# Reading an Interface: A Minibinder on a 2OG-Fe(II) Oxygenase

The surface covered by this binder is built from the target's first residues, which form a loop and a short strand, and from a nearby helix with the loop that follows it. Much of it is greasy, but exposed backbone and a few charged residues lie among the nonpolar side chains. The target is a 2OG-Fe(II) oxygenase from Alteromonadales, and the sequence shown may be one domain of it. Enzymes of this family use iron and 2-oxoglutarate to oxidize their substrates.

Target sequence: MFTLDNVLDAQQCQQLCTLIRQHLRPSDISTAAPGSGQSFRTSSTCDLTKVDSAVAQQIDNTIAALFGPRFGAGEPIQAQHYAVGQQFKSHTDYFEPGTQEYQRFARVLGQRTWTCMIYLNTVEAGGATEFERLHQSFVPQRGRAVMWNNLQPDGQVNPATLHRAHRVTKGQKYVITKWFRTS

The binder is a minibinder of 73 residues.

Starting design: MNDLQKKLARQMLEKLDDIIANGKVSDAELAKAKEYRSIIDDMLKNGIDDGDAEEFLNAMSEASDYIAAIKNR

The predicted pose of the binder on its target:
Amino acid sequence: MFTLDNVLDAQQCQQLCTLIRQHLRPSDISTAAPGSGQSFRTSSTCDLTKVDSAVAQQIDNTIAALFGPRFGAGEPIQAQHYAVGQQFKSHTDYFEPGTQEYQRFARVLGQRTWTCMIYLNTVEAGGATEFERLHQSFVPQRGRAVMWNNLQPDGQVNPATLHRAHRVTKGQKYVITKWFRTS
Amino acid sequence: MNDLQKKLARQMLEKLDDIIANGKVSDAELAKAKEYRSIIDDMLKNGIDDGDAEEFLNAMSEASDYIAAIKNR
């Protein structure tokens, strides 16, 4: 798991934030963790693939260039907005083998490999991403990417990638996420 | 390597160089940090095979995890 600062510049980040703000909708609940119920994810979501934008396409190409051609195009970029008090409770990005989630999302299109998450703004207070089992936290900083592999070297899912987005306590948070699949 | 991959590799070398120069590390820890440094420096100098971004990304992740383990002990 690692970070890269300034993957996106200030202008790219600002253009994406404006685009996201124009297209926000309430987030759907993801069943990444059993027993995590209501208020699991309280952010708003933007699906950037449904917005015909040159800046969104440029950012998608920038992320894909870091990972090279071997992982293909990946999933469309998903964006999130967190207002004060909003969070995303502990989850993993992979689809749990032996579940209906795996059958629906991973059996044909492949399991999730790399996650590339990019903060689009520096948050005034709160909003850190914590990897609970790795004892690491990342502070939102404009243009910072956080990258991790959801799979172990043997191709099994990696439970150590369990993470959460802490509540925003002051300001707001914009983040984009790109997922890659096993092929 | 493209410019973004080079930027990532250079950032990782800076972190490893700081540990090597200024870290309070054992001889074994120092040797491991130098090993990661050598691997990443070789990738910068000689490039990576076309489509072998996975080897590069794994090297970045292993070096980063090692740096984090040293800082958190």

On the target, Phe2, Leu4, Leu66, Phe67 and Phe71 supply most of the nonpolar surface, and Arg70 adds positive charge. The binder meets them with two helices. The first carries Leu4, Gln5, Lys7, Leu8 and Gln11; the third carries Ala53, Glu54, Leu57, Met60, Ser61, Ser64, Asp65 and Ala68. Asn2 sits in the loop before the first helix.

Both the structures and the effects of each sequence change were computed, the effects being inferred from how a structure prediction model rated the interface; nothing here was measured. Each round tested one substitution on the working design, the best version so far.

## 1. Ser64 to Arg

In the first round, binder Ser64, on the third helix, became Arg, and computed binding fell sharply. The working design stayed as it was.

Ser64 had hydrogen-bonded to the backbone of target Met1 and packed against target Phe2. Arg64 kept only the Phe2 contact. Binder Ser61 also lost its hydrogen bond to Met1, and Gln11 and Glu54 lost their packing on target Leu4 and Phe71. A likely reason is size: the small serine fitted beside the target's first residues, while the long, charged arginine disturbed its neighbors.

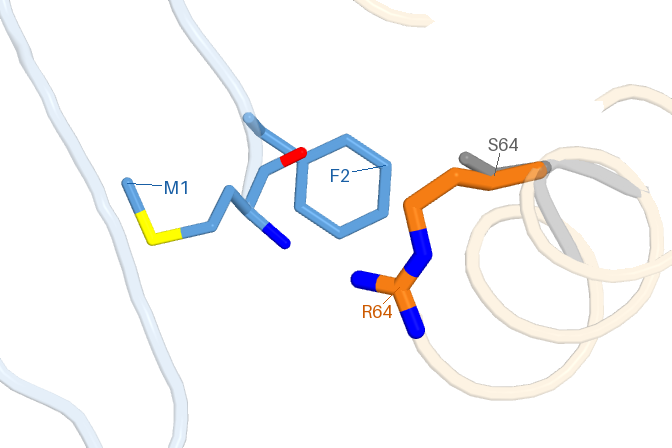
Close-up of Ser64 to Arg, with the old binder laid onto the new pose: old side chain gray, new one orange, target Met1 and Phe2 blue. Throughout, dashed lines are the polar contacts of just the one model drawn; some don't hold up in repeat predictions, and the text doesn't count them.

## 2. Leu4 to Phe

The substitution of binder Leu4 by Phe, on the first helix, sent computed binding down, so the working design was kept.

Leu4 had packed on target Leu4 and Leu66. Phe4 held on to Leu66 and reached Val7 and Thr62, but it lost target Leu4, and neighboring Gln5 lost its packing on Leu66. Both side chains are nonpolar, so greasiness alone cannot account for the drop. The bulkier ring probably suited this spot less well.

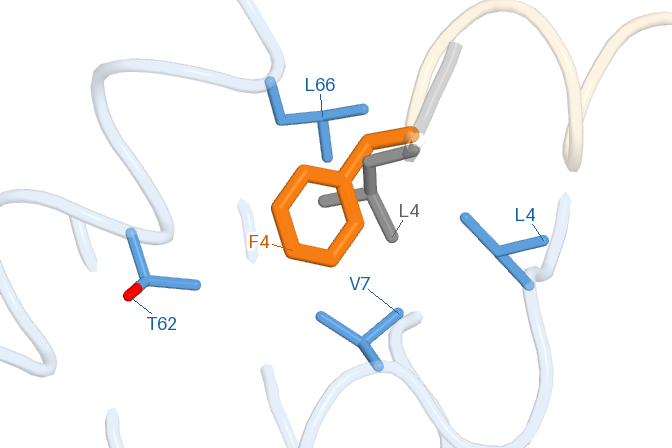
Close-up of Leu4 to Phe on the binder, with target Leu4, Val7, Thr62 and Leu66.

## 3. Leu57 to Phe

Computed binding was essentially unchanged when binder Leu57, on the third helix, became Phe. The working design was not replaced.

Leu57 had packed on target Phe67 and Trp114. Phe57 touched both and added Phe2, Leu66 and Phe71, while binder Asn2 gained a hydrogen bond to the backbone of Leu66. The longer list of contacts brought no predicted gain, and the contacts do not show why. It is a useful caution against judging an interface by counting neighbors.

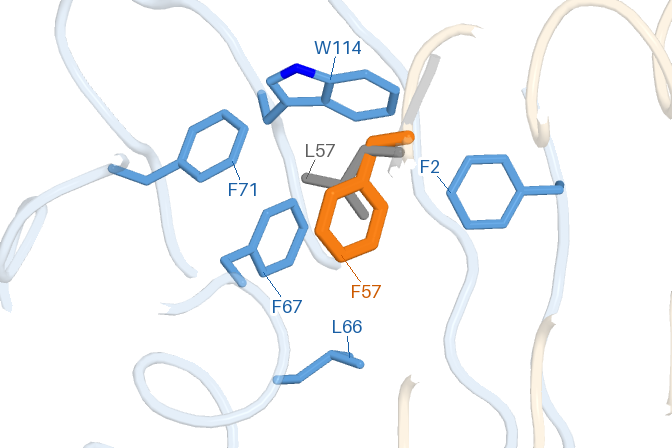
Close-up of Leu57 to Phe on the binder, with target Phe2, Leu66, Phe67, Phe71 and Trp114.

## 4. Gly51 to Lys

Binder Gly51, in the loop before the third helix, was changed to Lys, with about the same computed binding as before. The working design again stood.

Glycine had made only slight contact with target Pro69 and Arg70, and Lys51 found no lasting partner on the target. With so little lost and nothing gained, a flat result is unsurprising. Lysine's positive charge also had little to offer next to Arg70, which carries the same charge.

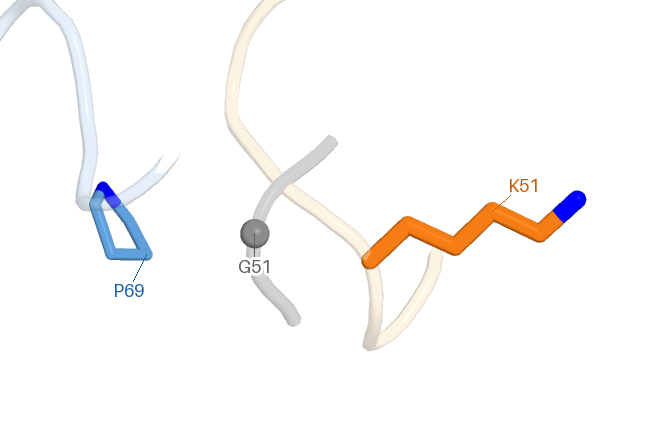
Close-up of Gly51 to Lys on the binder, with target Pro69.

## 5. Asn2 to Glu

Replacing binder Asn2 with Glu lowered computed binding, and the working design was left unchanged.

Asn2 had hydrogen-bonded to the backbone of target Ala65. Glu2 made no steady contact with the target. Elsewhere, binder Glu54 gained packing on Arg70, which did not make up the difference. The lost hydrogen bond is the likeliest cause: glutamate is polar too, but here its longer, charged side chain did not take over asparagine's role.

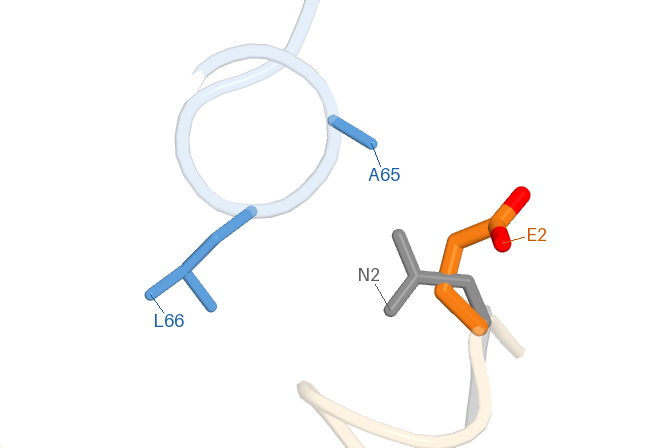
Close-up of Asn2 to Glu on the binder, with target Ala65 and Leu66.

## 6. Leu4 to Ile

Binder position 4 came up again, this time as Leu to Ile, and computed binding went up. Ile4 was carried forward in the working design.

Leu4 had packed on target Leu4 and Leu66. Ile4 kept both and added Ala65. Isoleucine is as greasy as leucine and the same size, but branches closer to the backbone, and that shape may suit this patch better. The inference also agrees with round 2, where a larger nonpolar side chain lost target Leu4.

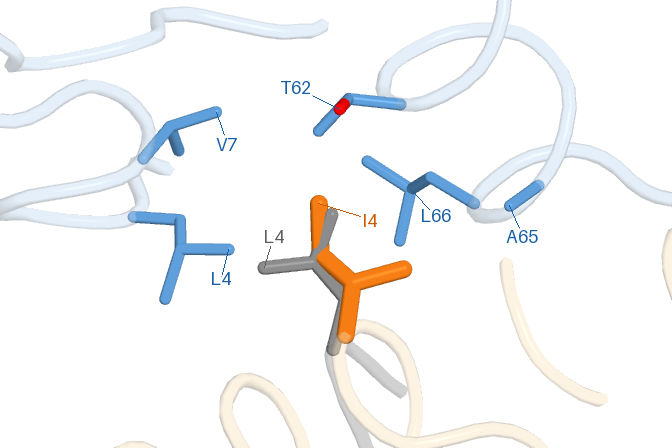
Close-up of Leu4 to Ile on the binder, with target Leu4, Val7, Thr62, Ala65 and Leu66.

## 7. Asn2 to Thr

With Ile4 in place, binder Asn2 became Thr. Computed binding rose, and Thr2 joined Ile4 in the working design.

Thr2 did what Asn2 had done: it hydrogen-bonded to the backbone of target Ala65 and packed on that residue. Binder Gln11 shifted, losing a hydrogen bond to the backbone of Thr3 and gaining packing on Asp5. Threonine is compact and combines a hydroxyl with a methyl group, which may suit a place that needs both polar and nonpolar contact. The contacts at position 2 itself, however, do not explain the gain.

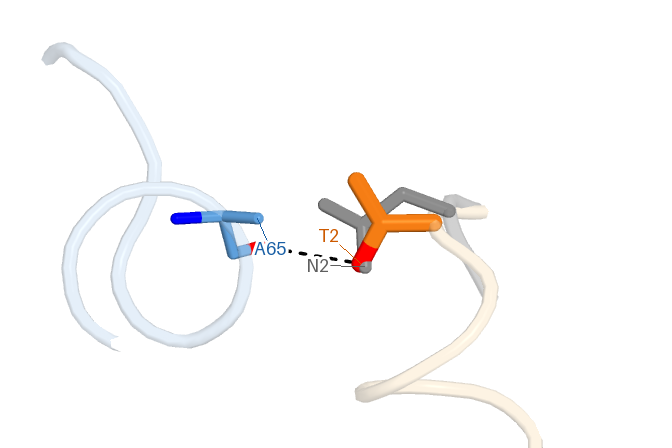
Close-up of Asn2 to Thr on the binder, with target Ala65.

## 8. Glu54 to Asp

Shortening binder Glu54, on the third helix, to Asp left computed binding about level. The working design kept Glu54.

Glu54 had packed on target Phe71. Asp54 turned to Arg70 instead, packing on it and forming a salt bridge, as opposite charges can. Meanwhile binder Leu57 lost its packing on Phe71. The new charge pairing was probably offset by the lost contact with the aromatic ring.

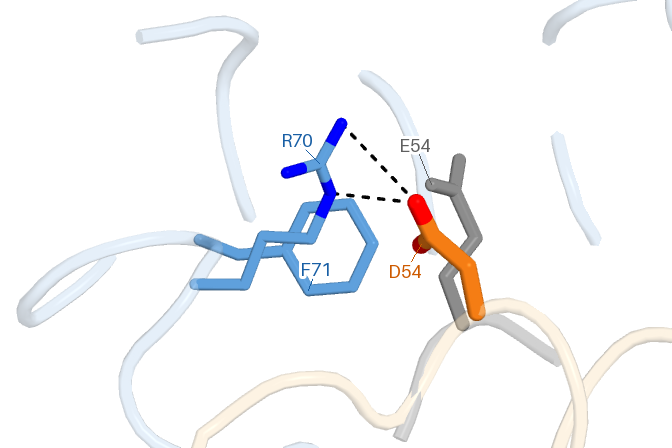
Close-up of Glu54 to Asp on the binder, with target Arg70 and Phe71.

## 9. Leu57 to Phe, on the newer background

The substitution from round 3 was repeated on the design carrying Thr2 and Ile4, and this time computed binding dropped steeply. Leu57 stayed in the working design.

Phe57 kept the contacts with target Phe67, Phe71 and Trp114 and added Phe2. The losses were on the first helix: Lys7 with Asn6, Gln11 with Asp5, and a hydrogen bond from Lys15 to Thr3. The larger ring may have disturbed how the two helices shared the surface, though the contacts do not settle why the same change had been neutral earlier.

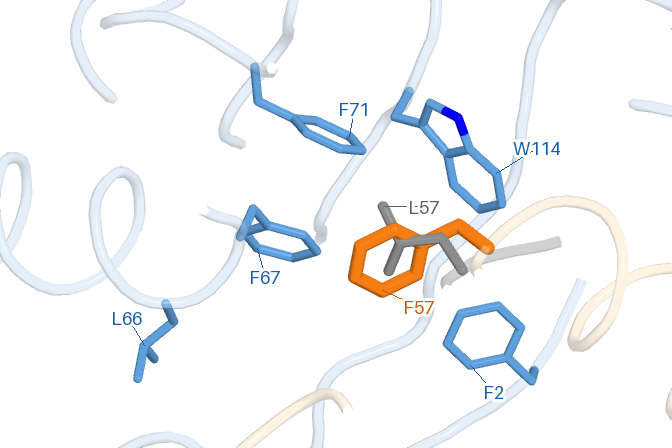
Close-up of Leu57 to Phe on the updated binder, with target Phe2, Leu66, Phe67, Phe71 and Trp114.

## 10. Thr2 to Tyr

Changing binder Thr2 to Tyr brought computed binding down, and Thr2 was retained.

Tyr2 still packed on target Ala65 but lost the hydrogen bond to its backbone. Gln11 regained its hydrogen bond to the backbone of Thr3 while losing Asp5, and Lys15 let go of Thr3. Tyrosine also has a hydroxyl, so polarity alone was not enough; its much larger side chain probably could not replace threonine here.

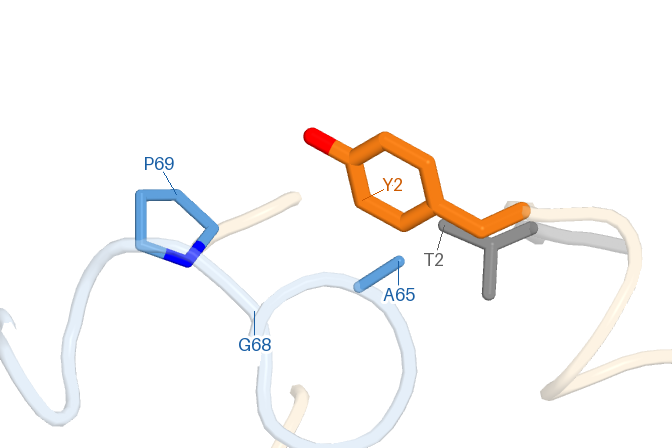
Close-up of Thr2 to Tyr on the binder, with target Ala65, Gly68 and Pro69.

## 11. Leu44 to Asp

Binder Leu44, on the second helix, became Asp, and computed binding barely moved. The working design was unchanged.

Neither side chain had steady contact with the target. Even a switch from greasy to negatively charged would be expected to matter little to binding at a position this far from the interface.

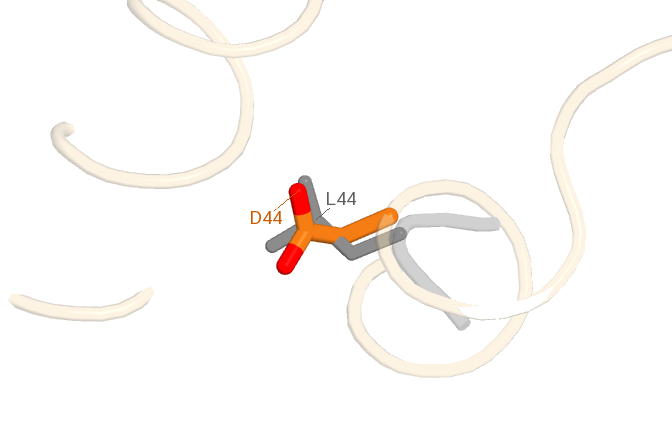
Close-up of Leu44 to Asp on the binder, with no target residue close enough to be drawn.

## 12. Leu8 to Phe

A Phe in place of binder Leu8, on the first helix, reduced computed binding. Leu8 was kept.

Leu8 had packed on target Phe2 and Leu4. Phe8 kept Leu4 and reached Val7 and Leu66, but lost Phe2. Its neighbors suffered too: Ile4 and Lys7 both lost target Leu4, and Lys7 also lost Asn6. Binder Ala53 gained Phe67. The likely problem is bulk, with the larger ring displacing contacts that neighboring residues had made.

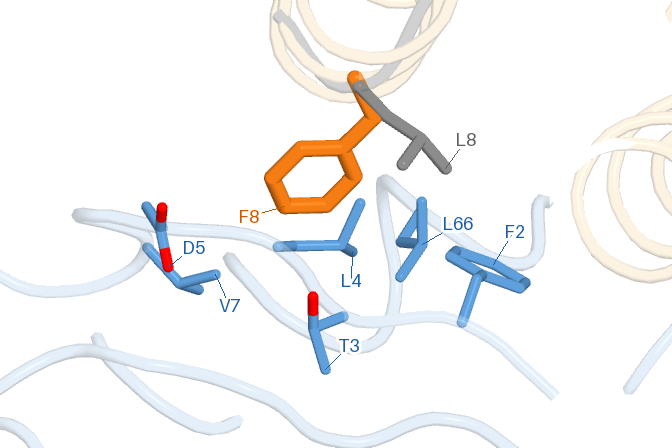
Close-up of Leu8 to Phe on the binder, with target Phe2, Thr3, Leu4, Asp5, Val7 and Leu66.

## 13. Ile4 to Phe

Phe was tried once more at binder position 4, now replacing Ile, and computed binding fell a long way. Ile4 remained.

Phe4 packed on target Leu4, Leu66 and Met147 but lost Ala65. Thr2 lost all its contact with Ala65, and Gln5 lost its hydrogen bond to the backbone of Leu66. New hydrogen bonds from Lys7, Gln11 and Asn58 did not compensate. As in round 2, the ring was probably too large for this site.

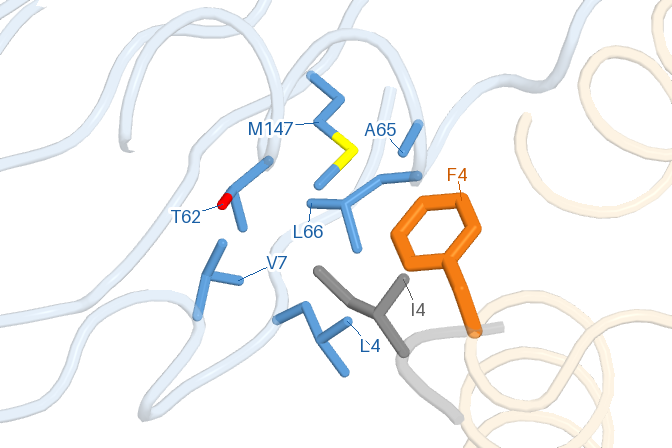
Close-up of Ile4 to Phe on the binder, with target Leu4, Val7, Thr62, Ala65, Leu66 and Met147.

## 14. Glu54 to Trp

When binder Glu54 was replaced by Trp, computed binding declined, and the working design kept its glutamate.

Trp54 still packed on target Phe71 and added Thr113. On the first helix, Gln11 exchanged its Asp5 packing for a hydrogen bond to the backbone of Thr3, and Lys15 lost Thr3. Aromatic contact with Phe71 was evidently not sufficient. Losing a negative charge near Arg70 may have contributed.

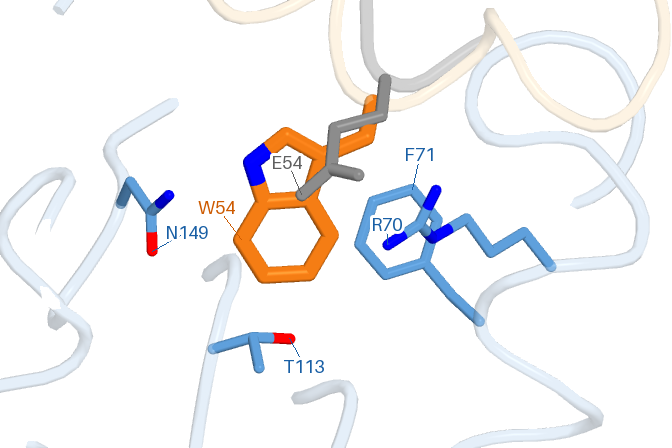
Close-up of Glu54 to Trp on the binder, with target Arg70, Phe71, Thr113 and Asn149.

## 15. Gln5 to Lys

Binder Gln5, on the first helix, was changed to Lys; computed binding went down, and Gln5 stayed.

Gln5 had hydrogen-bonded to the backbone of target Leu66 and packed on that residue. Lys5 kept the packing but moved its hydrogen bond to the backbone of Ala65. Lys7 and Gln11 gained backbone hydrogen bonds, while Gln11 lost Asp5 and Lys15 lost Thr3. Neutral glutamine seems to suit this spot better than a longer, charged lysine.

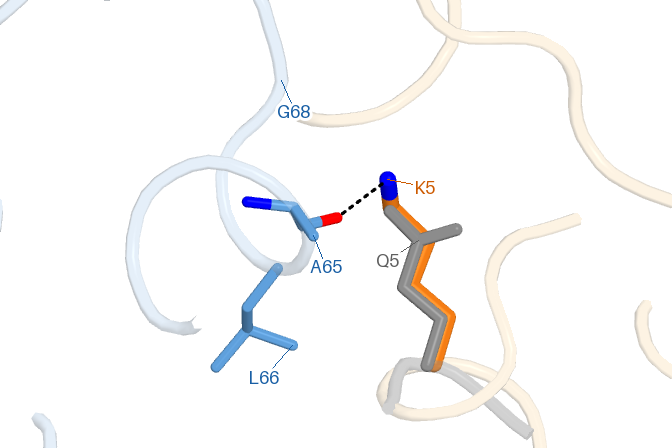
Close-up of Gln5 to Lys on the binder, with target Ala65, Leu66 and Gly68.

## The design at the end

The best design overall was the one reached in round 7, which differs from the start by Asn2 to Thr and Leu4 to Ile. Its computed binding is better than the starting design's, and its interface is predicted with confidence.

Final design: MTDIQKKLARQMLEKLDDIIANGKVSDAELAKAKEYRSIIDDMLKNGIDDGDAEEFLNAMSEASDYIAAIKNR

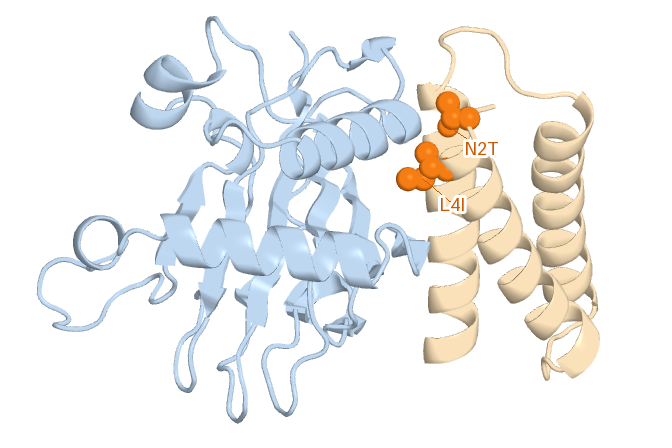
The whole final complex, target pale blue and binder pale orange, with the side chains that differ from the start as orange spheres.

## What this target wants from a binder

The predictions favor compact, nonpolar side chains on the first helix, facing target Phe2, Leu4 and Leu66. Ile is preferred at position 4 and Leu at position 8; Phe did worse at both. On the third helix, Leu57 is the safer choice, since Phe was neutral on one background and much worse on another.

Around that greasy center, the target's exposed backbone favors small or neutral polar partners. Position 2 wants a side chain that can hydrogen-bond to Ala65, with Thr ahead of Asn, and Glu and Tyr best avoided. Gln5 is favored over Lys, and Ser64 strongly over Arg. Ser61 and Asp65 also hydrogen-bond to the backbone of Met1, and Met60 packs on Phe2, but none of these three was varied, so their importance is only presumed.

Near Arg70 and Phe71, an acidic residue at position 54 is favored: Glu and Asp were about equal, and Trp was worse. Positions 44 and 51 tolerated the one change tried at each, so they look like poor places to seek better binding. The broad lesson is to avoid bulk where a smaller side chain already fits, because new contacts can cost neighboring ones.